The target is a phage tail assembly protein from an unclassified Mesorhizobium.

Target sequence: MAELADVKKARVTVDINGVDYELIPSPDAIISLSTKYDGLAPLMAALGRMNVLAMADTVIAGLGLEGAKARDMLKAVASSNLLDLMPKLTEFAAICSNGGRPLRSAEDAAQSQESSKNPM

Starting binder sequence: SRVLRRYMRSKAEFFRRFDELQRGRADPSVSEEEVERLEAAAAEALREFQRASRALTEALRRQ

A model of the two together, with the target as the first chain:
């Protein structure tokens, strides 16, 4: 139950050529990306360089696409607004690196406590 | 431009914080409390990077 709710919270929505897609940090996506890039840290580095193939692979894995659908998505990503896409894909890759869970915000330790202390 | 500089700085800051987090997780001498602080710092940097990216995209669309 908690695992399913965490997976739903970890979903990242991206817009590719006017169509919204929801990327899921499934175990299969994590394994496939880790296998292809020899770890998620090298994937993150490639995303930071705006490597189009790394960006497409991230989308494809997050959607669970294979075969012709994966090849079509590669073309769609390559023709998309990469500047809009890159920060979303870095968020998704960070979630994948965190075992499929979002990075925990400062709200438990810093920002939430600061907000509670200052009831603004 | 100011928007581009914010984008570049926030991108560099996020990637630096992410690297620190991953190194902290791999280091058994780093406490769980410290890893939580590193994760929070990376999450905050990601949020700022996303804001800067959105601002840059909007500025480019207006041109």
């Amino acid at each position: 139950m908690a695992e399913l709710a965490d997976v739903k919270k970890a979903r990242v929505t991206v817009d590719i050529n006017g169509v919204d897609y929801e990327l899921i940090p499934s175990p299969d996506a994590i394994i496939s990306l880790s296998t292809k890039y020899d770890g998620l840290a090298p994937l993150m580095a490639a995303l930071g360089r705006m490597n189009v193939l790394a960006m497409a692979d991230t989308v494809i894995a997050g959607l669970g696409l294979e075969g012709a659908k994966a090849r079509d998505m590669l073309k769609a990503v390559a023709s998309s607004n990469l500047l809009d896409l890159m920060p979303k894909l870095t968020e998704f890759a960070a979630i994948c690196s965190n075992g499929g869970r979002p990075l925990r915000s400062a709200e438990d330790a810093a920002q939430s406590q600061e907000s509670s202390k200052n009831p603004m | 431009s100011r928007v581009l500089r914010r984008y570049m700085r926030s991108k560099a800051e996020f990637f630096r914080r992410f690297d620190e987090l991953q190194r902290g997780r791999a280091d058994p001498s780093v406490s769980e409390e410290e890893v939580e602080r590193l994760e929070a710092a990376a999450a905050e940097a990601l949020r700022e990077f996303q804001r800067a990216s959105r601002a840059l995209t909007e500025a480019l669309r207006r041109q």

The structures and binding effects described here are plausible, but they were computed, not measured.

## Variant 1: F15V

The starting design served as the first reference. F15, on its first helix, rested against the target's M44, G48 and T90, and was swapped for valine. Predicted binding was much weaker, and the variant could not be placed on the target with confidence. Valine is also hydrophobic, but it was probably too short to fill the space left by the ring.

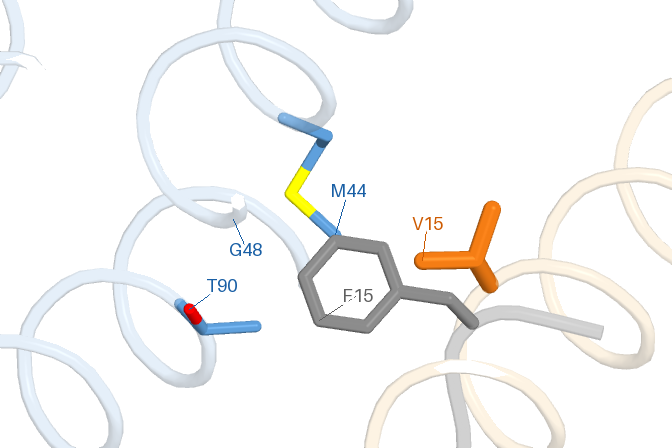
F15V near target M44, G48 and T90, with the old side chain in gray, the new one in orange and target residues in blue. Each close-up shows one of several predicted models, with close polar atoms joined by dashes; the text goes by what most predictions agree on, which may be fewer bonds.

## Variant 2: E39L

On the binder's second helix, E39 lay against L103 and R104 of a target loop and hydrogen-bonded to the R104 backbone. With leucine in its place, predicted binding was reduced. No reliable bound structure emerged, but a leucine side chain cannot form that hydrogen bond, which may account for the loss.

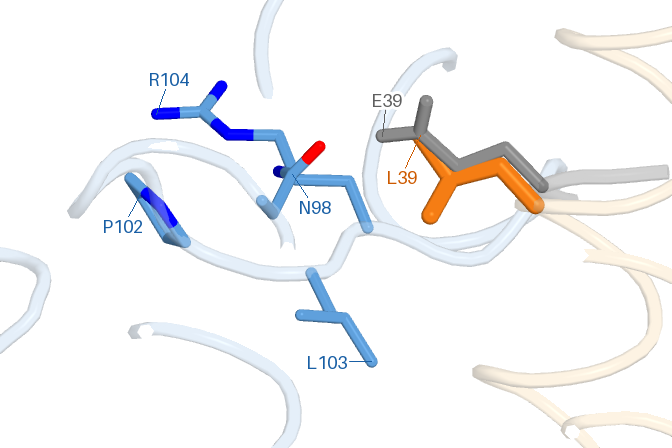
E39L beside target N98, P102, L103 and R104.

## Variant 3: E39K

The same loop-contacting glutamate became lysine, reversing its charge. This variant was predicted to bind far more weakly, and its position on the target was uncertain. Like leucine, lysine cannot accept a hydrogen bond from the backbone. It also brings a positive charge near the target's R104, a possible reason for the larger penalty.

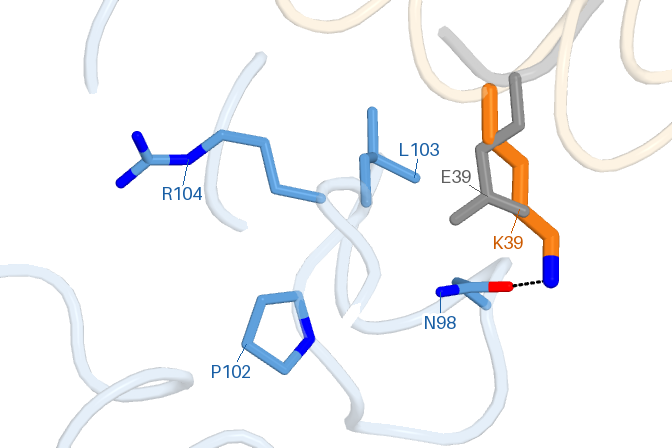
E39K with target N98 and loop residues P102, L103 and R104.

## Variant 4: Q50S

Q50, on the binder's second helix, formed a hydrogen bond with the target's E91. Shortening it to serine left predicted binding essentially unchanged. Serine made no lasting contact with the target, and binder T57 stopped packing against target D84. The glutamine's bond apparently contributed little, as is common for polar groups that can bond to water instead. The swap was not kept.

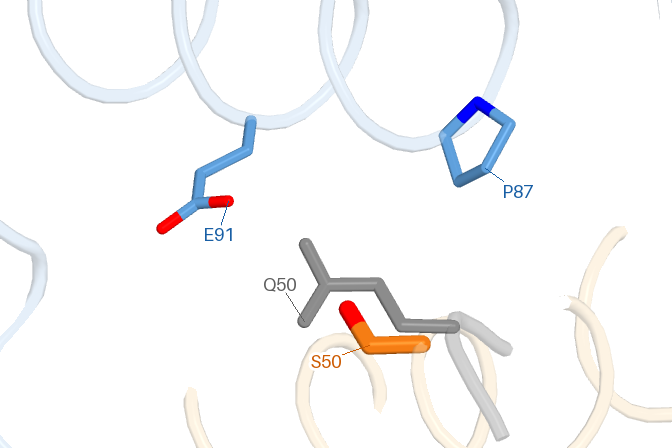
Q50S opposite target P87 and E91.

## Variant 5: A42W

A42, a second-helix residue that only grazed the target's L103, was replaced with tryptophan. The predicted effect was strongly negative. There was no dependable model of the complex to inspect, but the large indole ring probably needed more room than the interface offered. A residue with little contact does not necessarily have free space beside it.

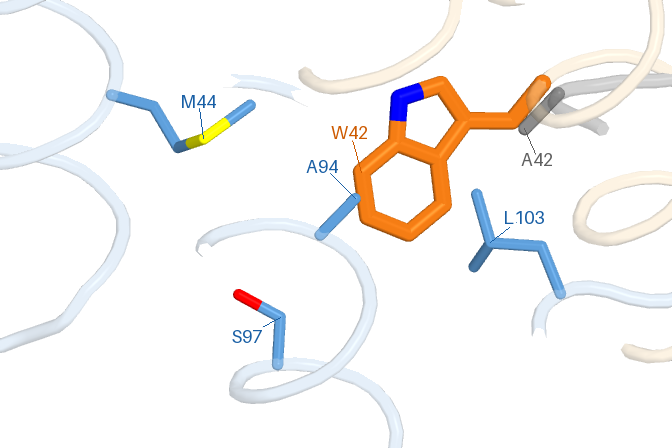
A42W among target M44, A94, S97 and L103.

## Variant 6: Q50K

Binder Q50, the hydrogen-bond partner of target E91, was changed to lysine. Predicted binding improved. K50 lay against E91 and formed a salt bridge with it, so the pairing of opposite charges may have helped.

Other contacts shifted too. Binder Y7 gained a hydrogen bond to the backbone of target L83, while binder F18 and T57 lost their packing against target S97 and D84, respectively. The benefit may therefore not have come from the salt bridge alone. The Q50K design became the reference.

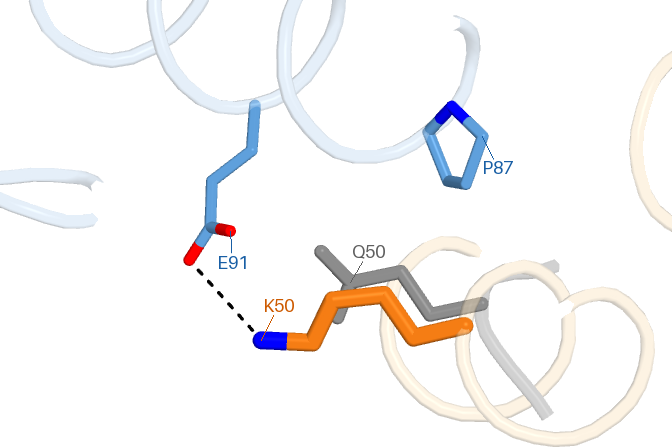
Q50K alongside target P87 and E91.

## Variant 7: A40V

A40, on the binder's second helix, sat against S105 and A106 in the target loop. A swap to valine was expected to reduce affinity sharply. Valine touched the same residues, and some packing appeared elsewhere, but binder Y7 lost its bond to target L83 and binder F15 lost a contact it had in the reference with target M86. The branched side chain may have been too bulky so close to the loop, shifting how the binder sat.

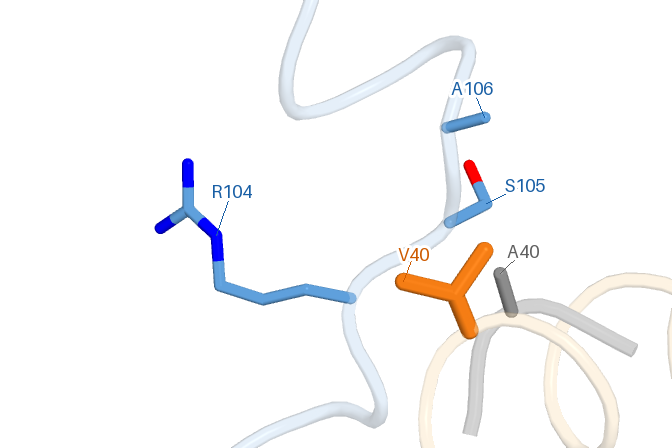
A40V next to target R104, S105 and A106.

## Variant 8: F15R

In the reference, the ring of binder F15 contacted target M44, G48, M86 and T90. When arginine replaced it, predicted binding was greatly reduced, and no convincing bound arrangement was found. Burying a charge in this largely nonpolar patch would probably mean stripping away its water with little to compensate.

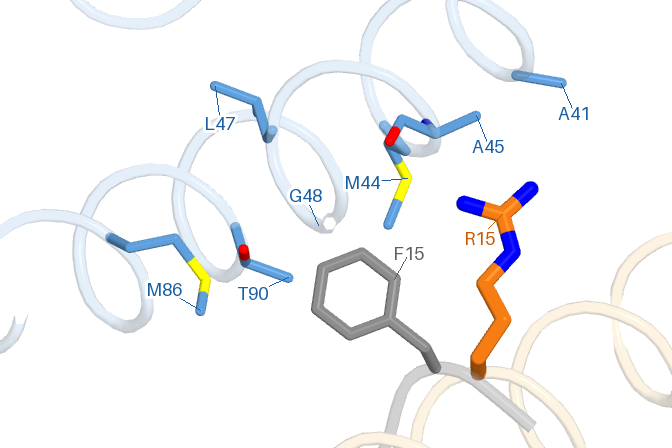
F15R surrounded by target residues including M44, L47, G48, M86 and T90.

## Variant 9: S53R

Binder S53, tucked against target P87 from the second helix, was exchanged for arginine. The result was much weaker predicted binding. R53 still touched P87, and binder F14 and F18 gained contacts with target M44 and S97. As with A40V, however, Y7 lost its bond to target L83 and F15 parted from target M86. Making room for the long side chain may have disturbed the wider fit.

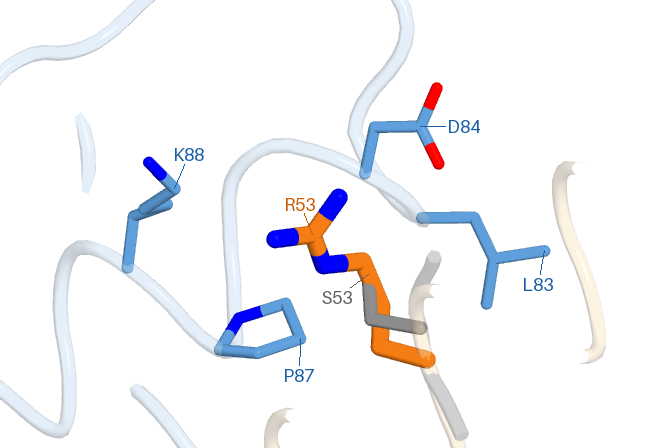
S53R with target L83, D84, P87 and K88.

## Variant 10: Q22N

Q22, on the binder's first helix, made only glancing contact with target S97. It became asparagine, which has the same amide on a side chain one carbon shorter. The variant was predicted to bind more weakly. N22 had no consistent contact with the target, and no other contacts changed. Lost reach may have mattered, though so faint a contact does not explain the result well.

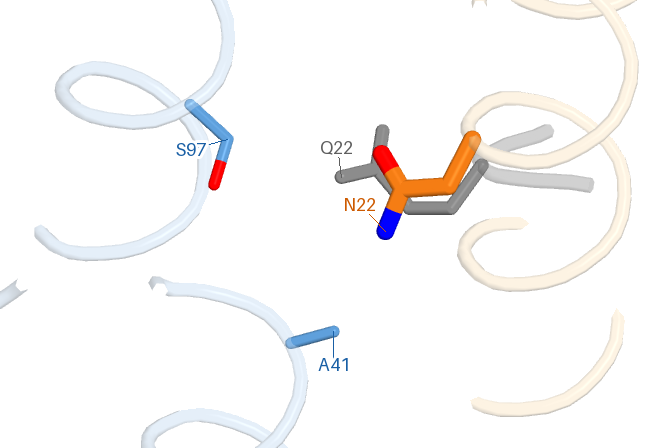
Q22N near target A41 and S97.

## Variant 11: F15Y

This swap added a hydroxyl to binder F15, the ring lying against target M44, G48, M86 and T90. Predicted binding was far weaker. Y15 still packed against M44 and T90 and formed hydrogen bonds to the backbone of M44 and G48. Binder F14 and F18 gained contacts, while Y7 lost its bond to target L83.

The new bonds presumably did not repay the cost of burying a polar group and making space for it. Added contacts are an unreliable guide to predicted affinity.

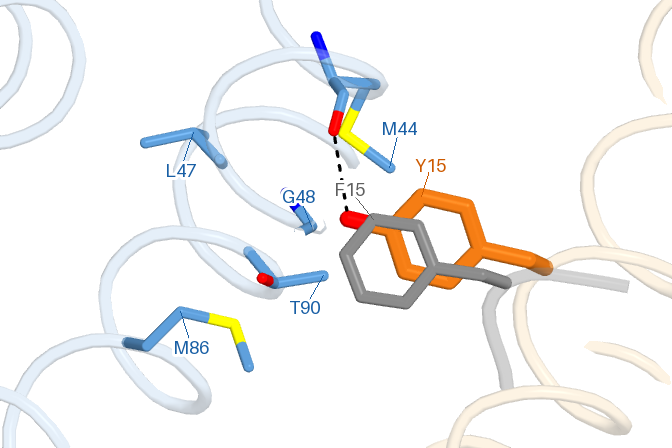
F15Y among target M44, L47, G48, M86 and T90.

## Variant 12: A43D

Aspartate replaced A43, a second-helix residue nestled against target L103 and S105. The predicted effect was large and negative, with no trustworthy placement of the binder. A larger, charged side chain was probably a poor match for a tight spot beside a leucine. Together with A40V and A42W, this suggested that the target loop needs a flat stretch of helix to lie against.

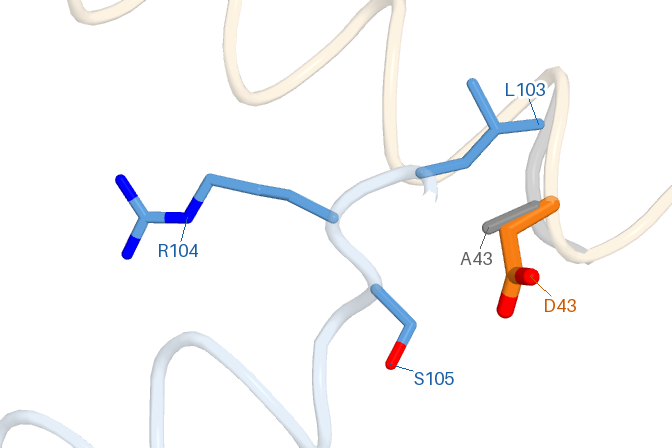
A43D beside target L103, R104 and S105.

## Variant 13: K11F

K11, on the binder's first helix, touched target G48 and M86 and hydrogen-bonded to the G48 backbone. With phenylalanine here, predicted binding was about the same. The ring gave up the hydrogen bond, kept both packing partners and reached target M50. Binder F14 and F18 gained contacts, while F15 lost target M86. Either the gains and losses cancelled or the lysine's bond was worth little. The reference stayed as it was.

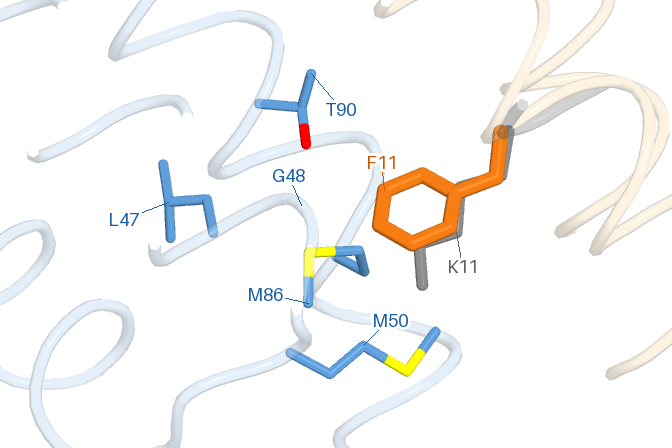
K11F with target L47, G48, M50, M86 and T90.

## Variant 14: K11A

Binder K11 was next cut back to alanine, removing the chain that reached target G48 and M86. Predicted binding was stronger. A11 made no persistent contact with the target and nothing was gained elsewhere, so the contacts do not explain the improvement.

Alanine favors helices more than lysine or phenylalanine does, and it avoids the cost of pinning down a flexible, charged side chain. Either could have contributed. The reference now carried K11A/Q50K.

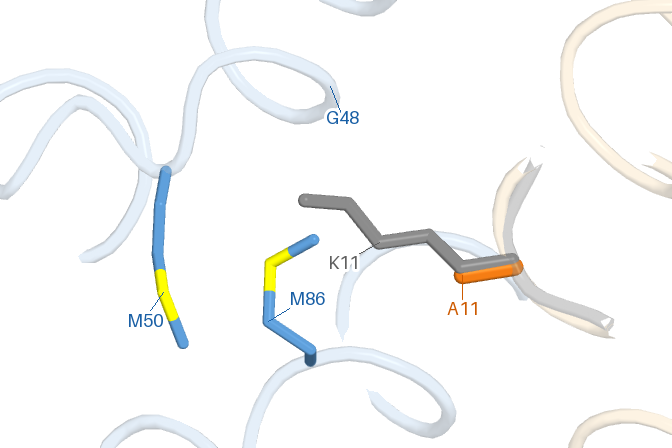
K11A facing target G48, M50 and M86.

## Variant 15: E39K

In the updated reference, binder E39 still touched target L103 and bonded to the R104 backbone. Lysine was tried again in this setting, and predicted binding was once more greatly reduced. This time the contacts could be read: K39 left the loop and hydrogen-bonded to target N98. Binder R25 gained a bond to the backbone of target S97, and binder A43 touched target R104. None of this appeared to replace the glutamate's hold on the loop.

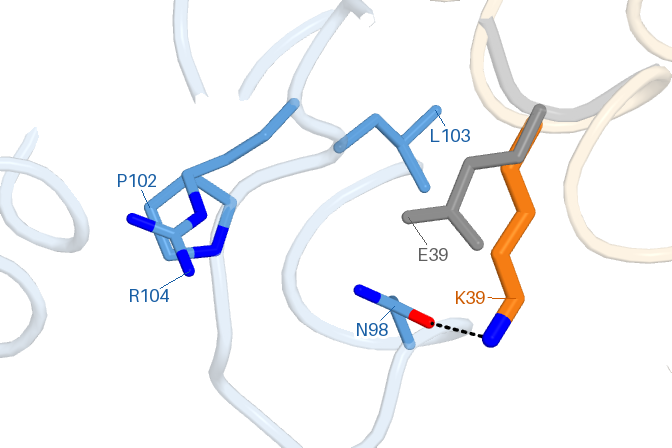
E39K shown with target N98, P102, L103 and R104.

## Variant 16: K50S

Binder K50, which formed the salt bridge with target E91, was swapped for serine. Predicted binding was roughly unchanged, although S50 merely brushed target P87.

Serine had now matched both glutamine and lysine, even though lysine had outperformed glutamine. The K11A background may have altered the balance, or the differences may have been too small to separate consistently. Either way, the salt bridge did not look essential. K50 remained in the reference.

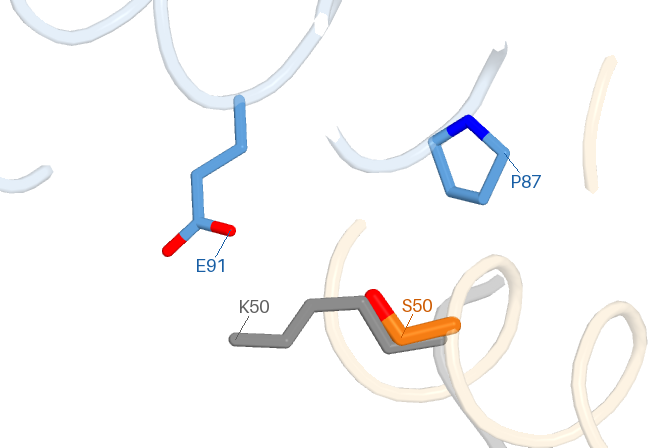
K50S near target P87 and E91.

## Variant 17: Q22F

Phenylalanine took the place of binder Q22, which lightly touched target S97. The predicted effect was neutral. F22 found a different partner in target A41, and that nonpolar contact may have made up for losing the glutamine in a way the shorter asparagine could not. The swap was not carried forward.

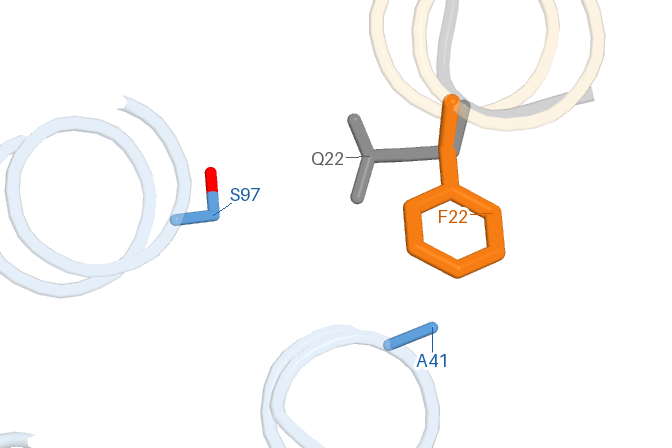
Q22F alongside target A41 and S97.

## Variant 18: F49W

F49, on the binder's second helix, leaned on target M86 and P87. With the ring enlarged to tryptophan, the variant was predicted to bind more tightly. W49 kept both partners and extended to target T90, while binder F15 lost its contact with M86. The broader ring probably covered this mostly nonpolar surface more fully, and the swap was kept.

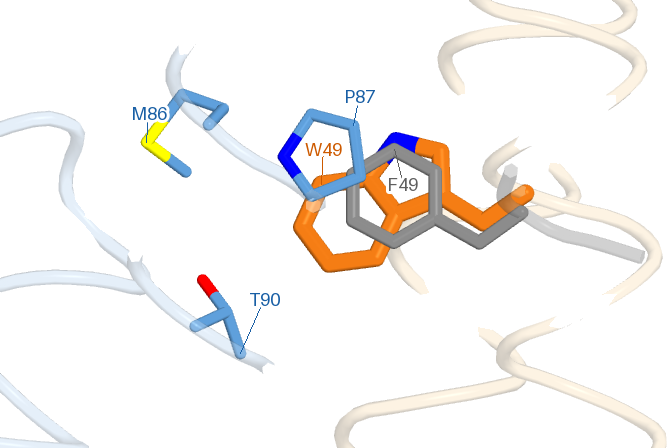
F49W against target M86, P87 and T90.

## The resulting design

The best design overall was K11A/F49W/Q50K, with much stronger predicted binding than the starting binder and a confidently modelled interface.

Final binder sequence: SRVLRRYMRSAAEFFRRFDELQRGRADPSVSEEEVERLEAAAAEALREWKRASRALTEALRRQ

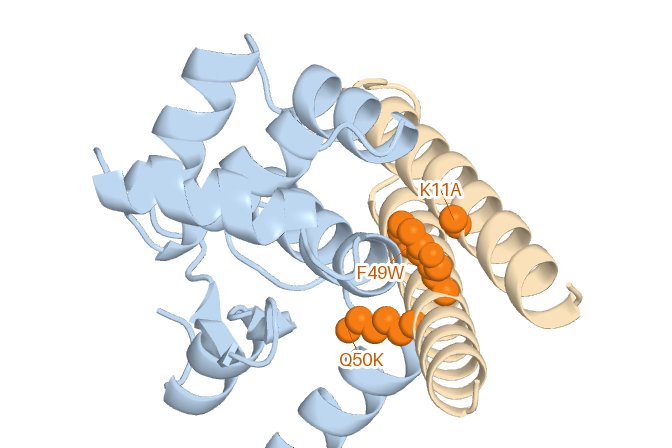
The final complex, with the target in pale blue, the binder in pale orange and the K11A/F49W/Q50K side chains as orange spheres.

## What this target wants from a binder

The predictions favor an aromatic core over the target's helices, with binder F15 on target M44, G48 and T90, and binder W49 on target M86, P87 and T90. Position 49 benefited from a larger ring, whereas position 15 strongly preferred phenylalanine to the smaller, charged and hydroxyl-bearing alternatives. Binder Y7, F14, F18, L46 and L56 supplied further packing, and R25 bonded to target N98, but none of these was varied.

Along the target's L103 to A106 loop, the predictions favor glutamate at binder position 39 to hold the backbone, with alanines at 40, 42 and 43. Across from target P87, they prefer a small serine to arginine at binder position 53. Alanine did best at position 11. Lysine at 50 suits target E91, though serine was tolerated, and position 22 accepted glutamine or phenylalanine better than asparagine.

The changes to avoid, by these predictions, are polar groups at binder position 15, loss or reversal of the charge at 39, and added bulk or charge where small binder residues lie close to the target.